Designing a minibinder against a bacterial fructosamine kinase family protein

A tryptophan, sitting in a loop just ahead of a pair of glycines, is the most distinctive residue of this site on a bacterial fructosamine kinase family protein. Nothing was tested at the bench: all structures and binding effects here came from computation.

Target: MWTQIAAHISQVQPKFKIASHHPVSGGCINQGYAVSDGERTYFVKLNEAAKVEMFAAEALGLQEMAQTNTIRVPKPICWGVAENSAYIVLEWLKLGAGTTNSWQEMGRNLAAMHRANSSNSFGWEQNNTIGSTPQINNWTKDWVEFYAQHRLSYQFQLAKRKGGNFPQQEQLLAYLPQLLSHQVQPSLVHGDLWGGNAACTEGGEPVIFDPATYHGDREVDIAMTELFGGFPAAFYHGYNEVFPLAPGYEQRKTLYNLYHILNHFNLFGGGYASAANRMISQILNII

Starting binder, 90 residues: MSSREEAAFLLRRLRRQYPLIFLFFESDDEEDLEKIFELMIEMIRKGMPTDEAYERMKEEVRENFPEFEDPLNLLFYLYDQAKRQYELRR

The two are predicted to dock like this:
């Protein structure tokens, strides 16, 4: 396996020959490895061979985000199948402590990415994954239709198969046109932007990684930064300097994060069903 | 304050700060969470590099707390927050 991966790396990065490989943190979905020739190091993710399209989508997403020339992402080197394993090889980033300025720069750079949009519709050229869950990206002109069909309804269908009970889901879906009544321009989004997927390099440069990229409402990225305790305040200041959030975002935040709580239920079960039902009740604002 | 006492205090504080993360662990895993948090505190006190601390947590979860293997990335995030909070006190 490692010989085949090294040969592929060598086609892109000349004369690369694996001298060492060792496990590192890569998340619970994939096994992560630092792979080195003694001078150059790469990050390698492994999964079942059947999951290679997940890595192909990650590479395309990172490439599209990099092409905006706004926020730094790890460069994909190569990907494929070796024996019974799928792999992706990424640029190794030495991470370090960020400063207040680093986080403010991250906010500015993300806002610039959201403004750099070239799409007229919502979706992406192919499906990808959110965690290990399929994420449906069929091109759709209307944001309410996209979010209803490809985000919430899809997760509710998966949740039903896992025994989830969401008695207010039909009422929520019927109210989406009113809940999402703002004007939405398609933005290239990270799609999975919580605190575990953002960091700074040793030099203080902001980076984001592990995307579930598509063209959507930019507010989905900002909402997710708040879901698990929030980013530093400087990040939001930097974002608002470049692309200020519109009125009504605070009400929409819970609706956008419901997608991720449903996905957590579908991945992990447990108390996420109760959390999702409380969020649905809050969104419906039952008087 | 012992590592166990500090771990219990930290766990209570982080549960208030990050309630949605703790929904994954809420069932009946409190004693096991306290043990993981004790490991976190000991690694932080020793000044262990973050990559090494992640590997230690991964090994500990795999061997002794397999119920936490799926949310391992959430544990890493909690470790980073604990380390940041510890460093701010110094």
């Amino acid at each position: 396996m490692w010989t085949q991966i090294a040969a592929h790396i060598s086609q892109v990065q000349p004369k690369f020959k694996i001298a060492s490989h060792h496990p590192v943190s890569g998340g619970c979905i994939n096994q992560g490895y630092a792979v080195s020739d003694g001078e150059r190091t790469y990050f390698v993710k492994l999964n079942e061979a059947a999951k290679v399209e997940m890595f192909a989508a990650e590479a395309l997403g990172l490439q599209e985000m990099a092409q905006t020339n706004t926020i730094r992402v790890p460069k994909p080197i190569c990907w494929g199948v070796a024996e019974n394993s799928a792999y992706i090889v990424l640029e190794w980033l030495k991470l370090g402590a960020g400063t207040t300025n680093s986080w403010q720069e991250m906010g500015r750079n993300l806002a610039a990415m959201h403004r750099a949009n070239s799409s007229n519709s919502f979706g992406w050229e192919q499906n990808n994954t959110i965690g290990s869950t399929p994420q449906i990206n069929n091109w759709t002109k209307d944001w309410v239709e996209f979010y209803a069909q490809h985000r919430l309804s899809y997760q509710f269908q998966l949740a039903k198969r896992k025994g989830g009970n969401f008695p207010q889901q039909e009422q929520l879906l019927a109210y989406l046109p009113q809940l999402l009544s703002h004007q939405v321009q398609p933005s290239l989004v990270h799609g999975d932007l919580w605190g575990g997927n953002a960091a700074c390099t040793e030099g203080g440069e902001p980076v984001i990684f592990d995307p579930a990229t598509y063209h959507g409402d930019r507010e989905v990225d900002i909402a997710m930064t708040e879901l698990f305790g929030g980013f530093p305040a400087a990040f939001y200041h930097g974002y608002n300097e470049v692309f200020p959030l519109a009125p009504g975002y605070e009400q929409r935040k819970t609706l956008y994060n419901l997608y991720h709580i449903l996905n957590h239920f579908n991945l992990f079960g447990g108390g996420y069903a109760s959390a999702a039902n409380r969020m649905i009740s809050q969104i419906l604002n039952i008087i | 304050m012992s590592s166990r006492e500090e771990a219990a205090f930290l766990l209570r504080r982080l549960r208030r700060q990050y309630p949605l993360i703790f929904l994954f662990f809420e069932s009946d895993d409190e004693e096991d969470l306290e043990k993981i948090f004790e490991l976190m505190i000991e690694m932080i006190r020793k000044g262990m590099p973050t990559d090494e601390a992640y590997e230690r947590m991964k090994e500990e979860v795999r061997e002794n707390f397999p119920e936490f293997e799926d949310p391992l990335n959430l544990l890493f995030y909690l470790y980073d927050q604990a380390k940041r909070q510890y460093e701010l006190r110094r």

The starting binder served as the first working design, meaning the best so far, against which each mutant was compared.

1. The short version for N73K: likely far better binding. With Asn73 in helix 5, the binder had no reliable docked position. Lys73 lay against the target's Trp194, hydrogen-bonded to Asn197 and formed a salt bridge with Asp210. Its long stem and charged tip probably let it serve both the ring and the polar groups. N73K entered the working design.

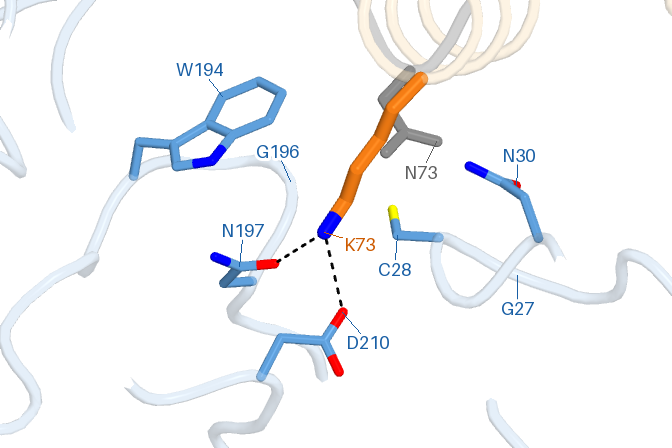
N73K near target Trp194, Asn197 and Asp210, with the old side chain gray, the new one orange and target residues blue. The close-ups each come from a single predicted structure, whose polar contacts are dashed; the description keeps to bonds found in a majority of the models.

2. The E26K mutant kept roughly the same predicted affinity. Glu26, in a binder loop, had rested on the target's Gly270 and hydrogen-bonded to its backbone, while Lys26 made no lasting contact. That bond apparently counted for little. The edit was not kept.

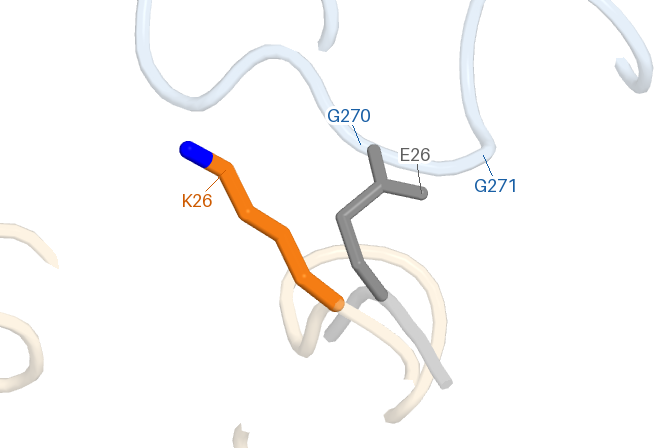
E26K beside target Gly270 and Gly271.

3. The E26I mutant showed essentially unchanged binding in the model. Isoleucine's side chain cannot hydrogen-bond and only grazed target Gly270, while the binder's Glu55 picked up contact with target Pro23. Acidic, basic and greasy residues had fared alike here, and Glu26 stayed.

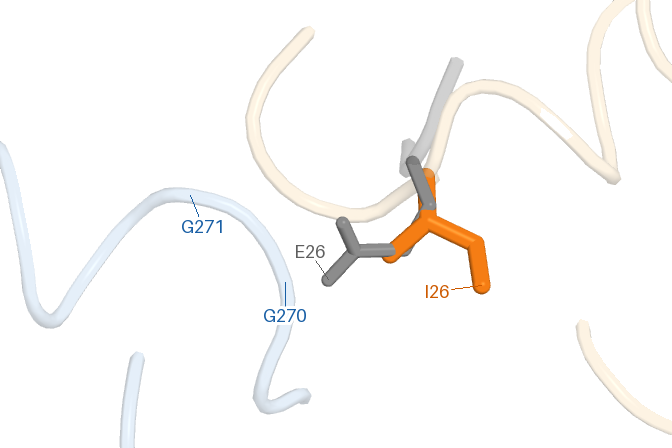
E26I next to target Gly270 and Gly271.

4. With P71Q, the binder may well bind the target far less avidly. The binder's loop residue Pro71 had leaned on target Phe268, and with glutamine no convincing complex emerged. Proline restricts the backbone, so it may also have set up the start of helix 5. Pro71 was retained.

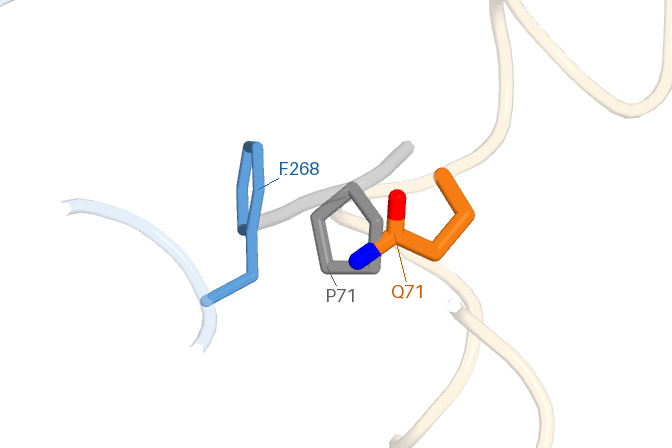
P71Q with target Phe268.

5. Y54R versus the working design, in predicted binding: advantage to the working design. Tyr54 in helix 4 had lain against target Ser25, but Arg54 found no stable partner. The binder also lost hydrogen bonds from the Ile21 and Leu23 backbones to target Tyr272 and Gly271, and Asp70's contact with target Phe268. A flexible, charged chain may have propped up the pose less well than a ring. Tyr54 stayed.

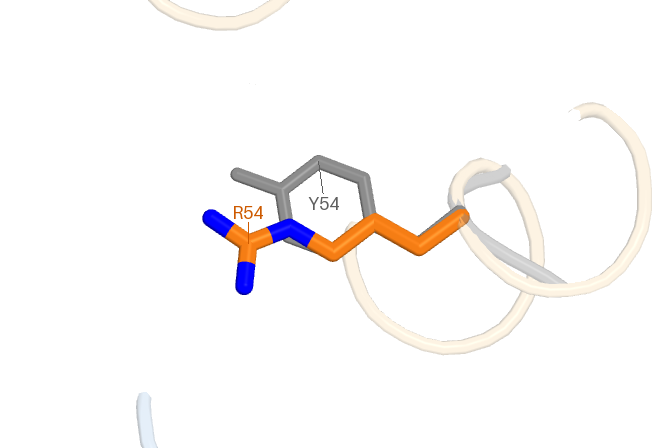
Y54R, with the old binder laid onto the new pose and no target residue close enough to draw.

6. The Y77L substitution sharply reduced predicted affinity. Tyr77 in helix 5 had covered the target's Trp194, Gly195 and Gly196, whereas the leucine mutant could not be docked with confidence. Glycines leave backbone exposed, which a flat ring probably covers better than a branched side chain. The edit was dropped.

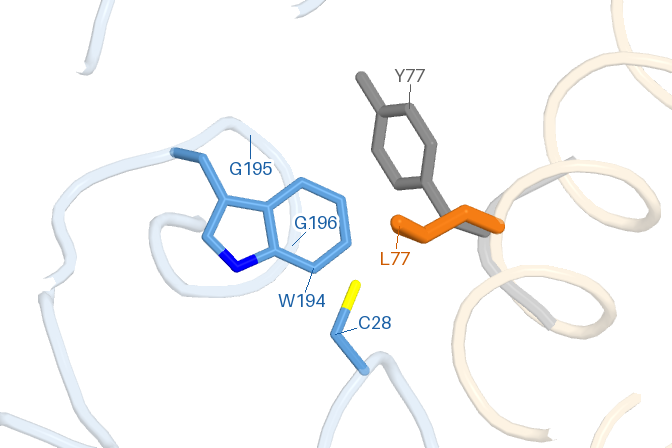
Y77L laid onto the earlier design's pose, near target Trp194, Gly195 and Gly196.

7. The short version for F24L: likely better binding. Phe24 in helix 2 had touched the target's Phe268 and Tyr272, and Leu24 at this stage touched only Phe268. The contacts alone did not explain the gain, though a smaller hydrophobic group may have sat more comfortably against those rings. F24L was carried forward.

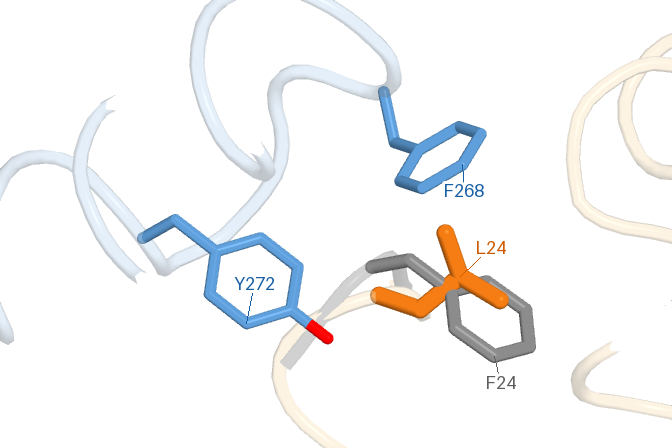
F24L beside target Phe268 and Tyr272.

8. The K73D mutant lost a great deal of predicted affinity. Lysine's contacts with target Trp194, Asn197 and Asp210 gave way to a complex with no dependable arrangement. Aspartate is short and would bring negative charge toward Asp210, so both reach and charge probably mattered. Lys73 remained.

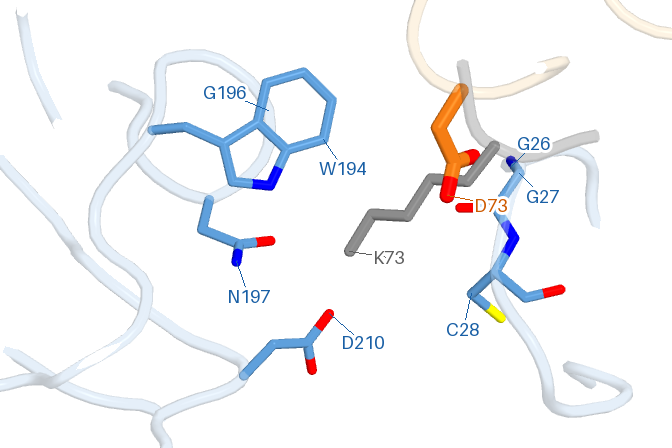
K73D near target Trp194, Asn197 and Asp210.

9. The L74Y mutant showed better computed binding. Leu74 in helix 5 had met only target Trp194. Tyr74 kept that contact, reached Phe228 and hydrogen-bonded to His264, as suits a ring with a polar tip. Elsewhere, binder Leu20 gained target Ile261, and binder Glu55 gained Val24 and a hydrogen bond to the Ser25 backbone. The binder's Ile21 and Leu23 backbone bonds disappeared, as did Pro71's contact with target Phe268, suggesting that proline's value lay more in loop shape. L74Y joined the working design.

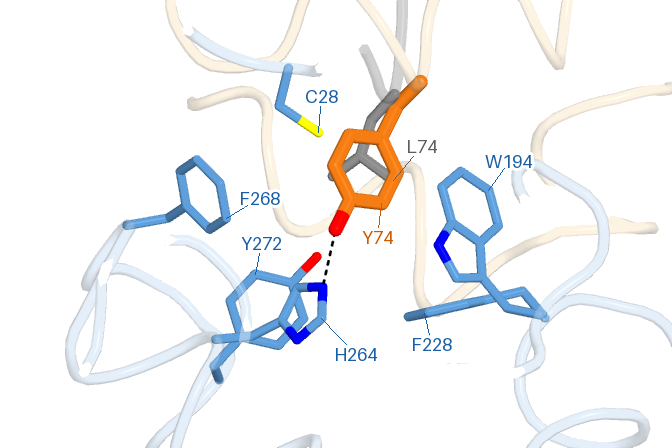
L74Y among target Trp194, Phe228, His264 and Phe268.

10. With Y77F, the binder may well bind just as before. Phe77 covered target Trp194 and Gly195 as tyrosine had. Set beside the leucine result, this suggested that the ring mattered and the hydroxyl was dispensable. Tyr77 was left in place.

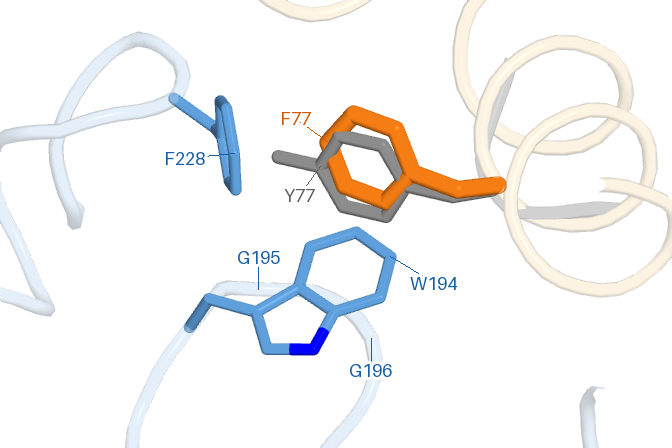
Y77F with target Trp194, Gly195, Gly196 and Phe228.

11. F76W versus the working design, in modelled binding: a tie. Phe76 in helix 5 had rested on target Ser25, and the larger Trp76 rested on Gly26 instead. Binder Glu55 lost its hold on target Val24 and Ser25. The extra bulk seemed only to rearrange contacts along this loop, and was not adopted.

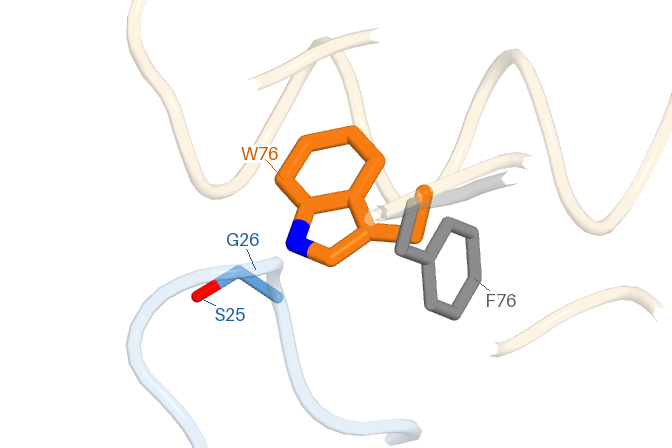
F76W beside target Ser25 and Gly26.

12. The I41M substitution was neutral for predicted affinity. Neither isoleucine nor methionine at this helix 3 position made a persistent contact with the target, so a hydrophobic swap had little to alter. Ile41 stayed.

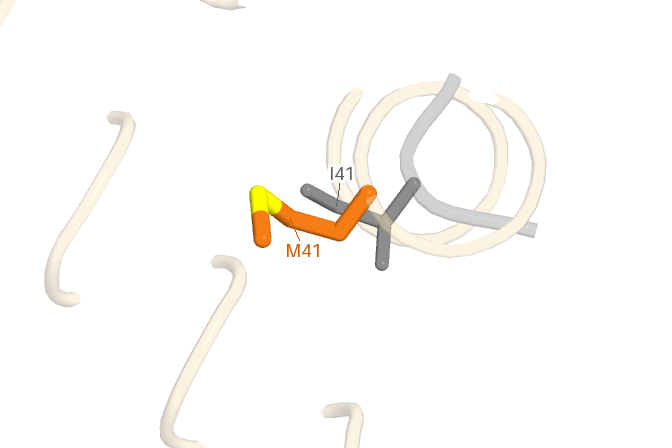
I41M, with no target residue near enough to be shown.

13. The short version for K73R: likely no change. Lys73 had been touching target Trp194 and Gly196, bonding to Asn197 and pairing with Asp210. Arg73 kept Trp194 and Asn197, added Cys28 and hydrogen-bonded to the Gly196 backbone, but lacked the salt bridge. Binder Tyr74 also gained target Phe268. Either long, positive side chain evidently served, with the new contacts perhaps offsetting the lost ion pair. Lysine was kept.

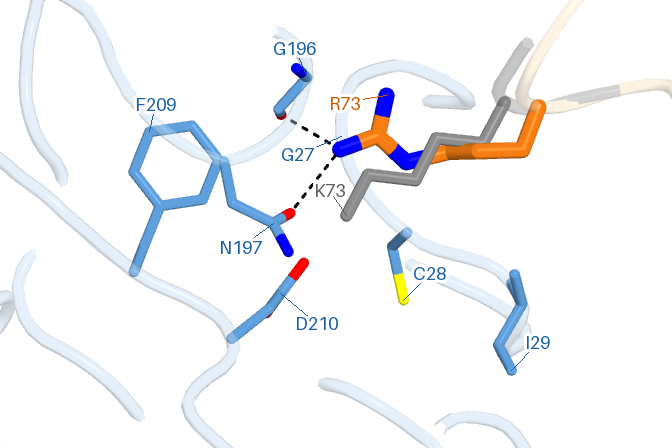
K73R near target Cys28, Gly196, Asn197 and Asp210.

14. The Y74R mutant lost much of its predicted affinity. Like tyrosine, Arg74 touched target Trp194 and hydrogen-bonded to His264, which it also lay against, but it missed Phe228. Binder Tyr77 gained target Gly196, while binder Phe76 lost Ser25. Since uncharged leucine had been tolerated without reaching Phe228, the likely trouble was a charge placed among aromatic rings. Tyr74 stayed.

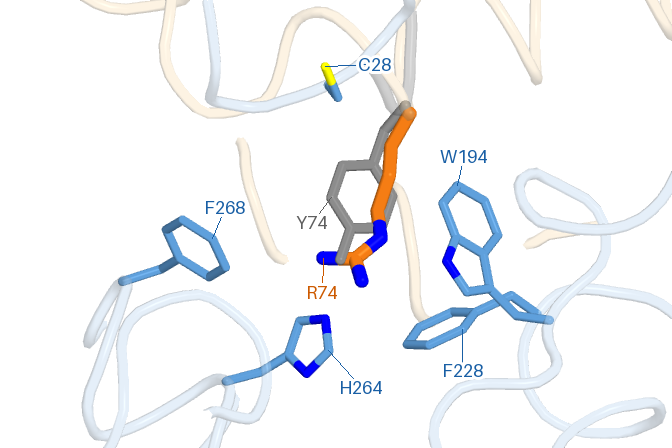
Y74R among target Trp194, Phe228 and His264.

15. The L20I mutant showed about the same computed binding. Leu20 in helix 2 had nestled against target Leu227, Phe228 and Ile261, with a backbone hydrogen bond to Tyr272. Ile20 preserved all but the Ile261 contact, and binder Tyr74 gained target Phe268. This greasy patch seemed to accept either isomer, and Leu20 was retained.

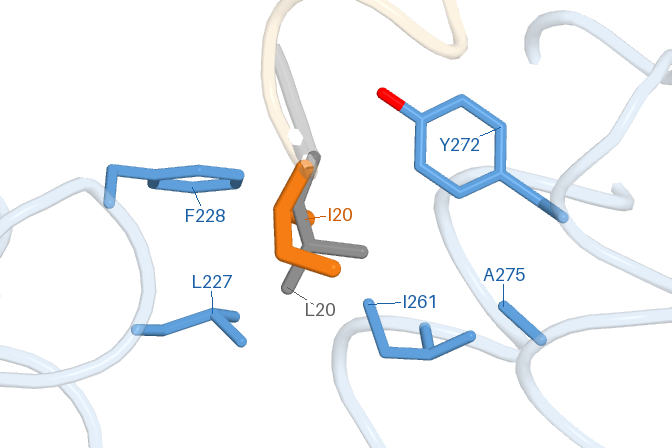
L20I with target Leu227, Phe228, Ile261 and Tyr272.

16. With Y54H, the binder may well bind as avidly as before. His54 kept tyrosine's contact with target Ser25 and added Gly26. Given the arginine result, a flat, largely uncharged ring appeared to be what this position needed. The edit was not taken up.

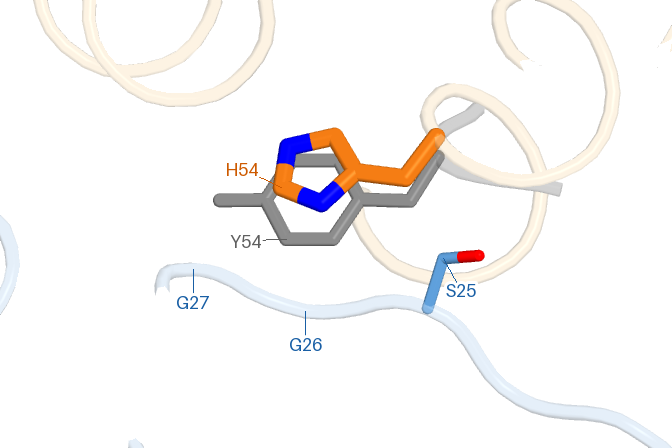
Y54H beside target Ser25, Gly26 and Gly27.

The best design overall combined N73K, F24L and L74Y. It had a confidently modelled interface and was predicted to bind far better than the starting binder.

Final binder: MSSREEAAFLLRRLRRQYPLIFLLFESDDEEDLEKIFELMIEMIRKGMPTDEAYERMKEEVRENFPEFEDPLKYLFYLYDQAKRQYELRR

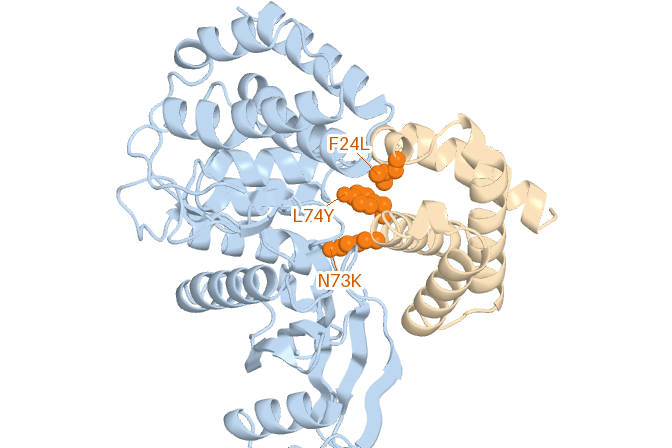
The whole final complex, with the target pale blue, the binder pale orange and side chains that differ from the start as orange spheres.

For this target, the predictions favored a binder whose helix 5 gathered around Trp194. That took a long, positive residue at binder position 73 facing target Asn197 and Asp210, tyrosine at 74 reaching Phe228 and His264, and an aromatic ring at 77 over Trp194 and Gly195. Helix 2 supplied hydrophobic support, with leucine or isoleucine at 20 against target Leu227 and Phe228, and leucine at 24, which in the final complex touched both Phe268 and Tyr272. Rings at binder positions 54 and 76 suited the target's Ser25 loop, while 26 and 41 were indifferent to the edits tried. The predictions argued against asparagine or aspartate at 73, arginine at 54 or 74, leucine at 77, and trading Pro71 for glutamine.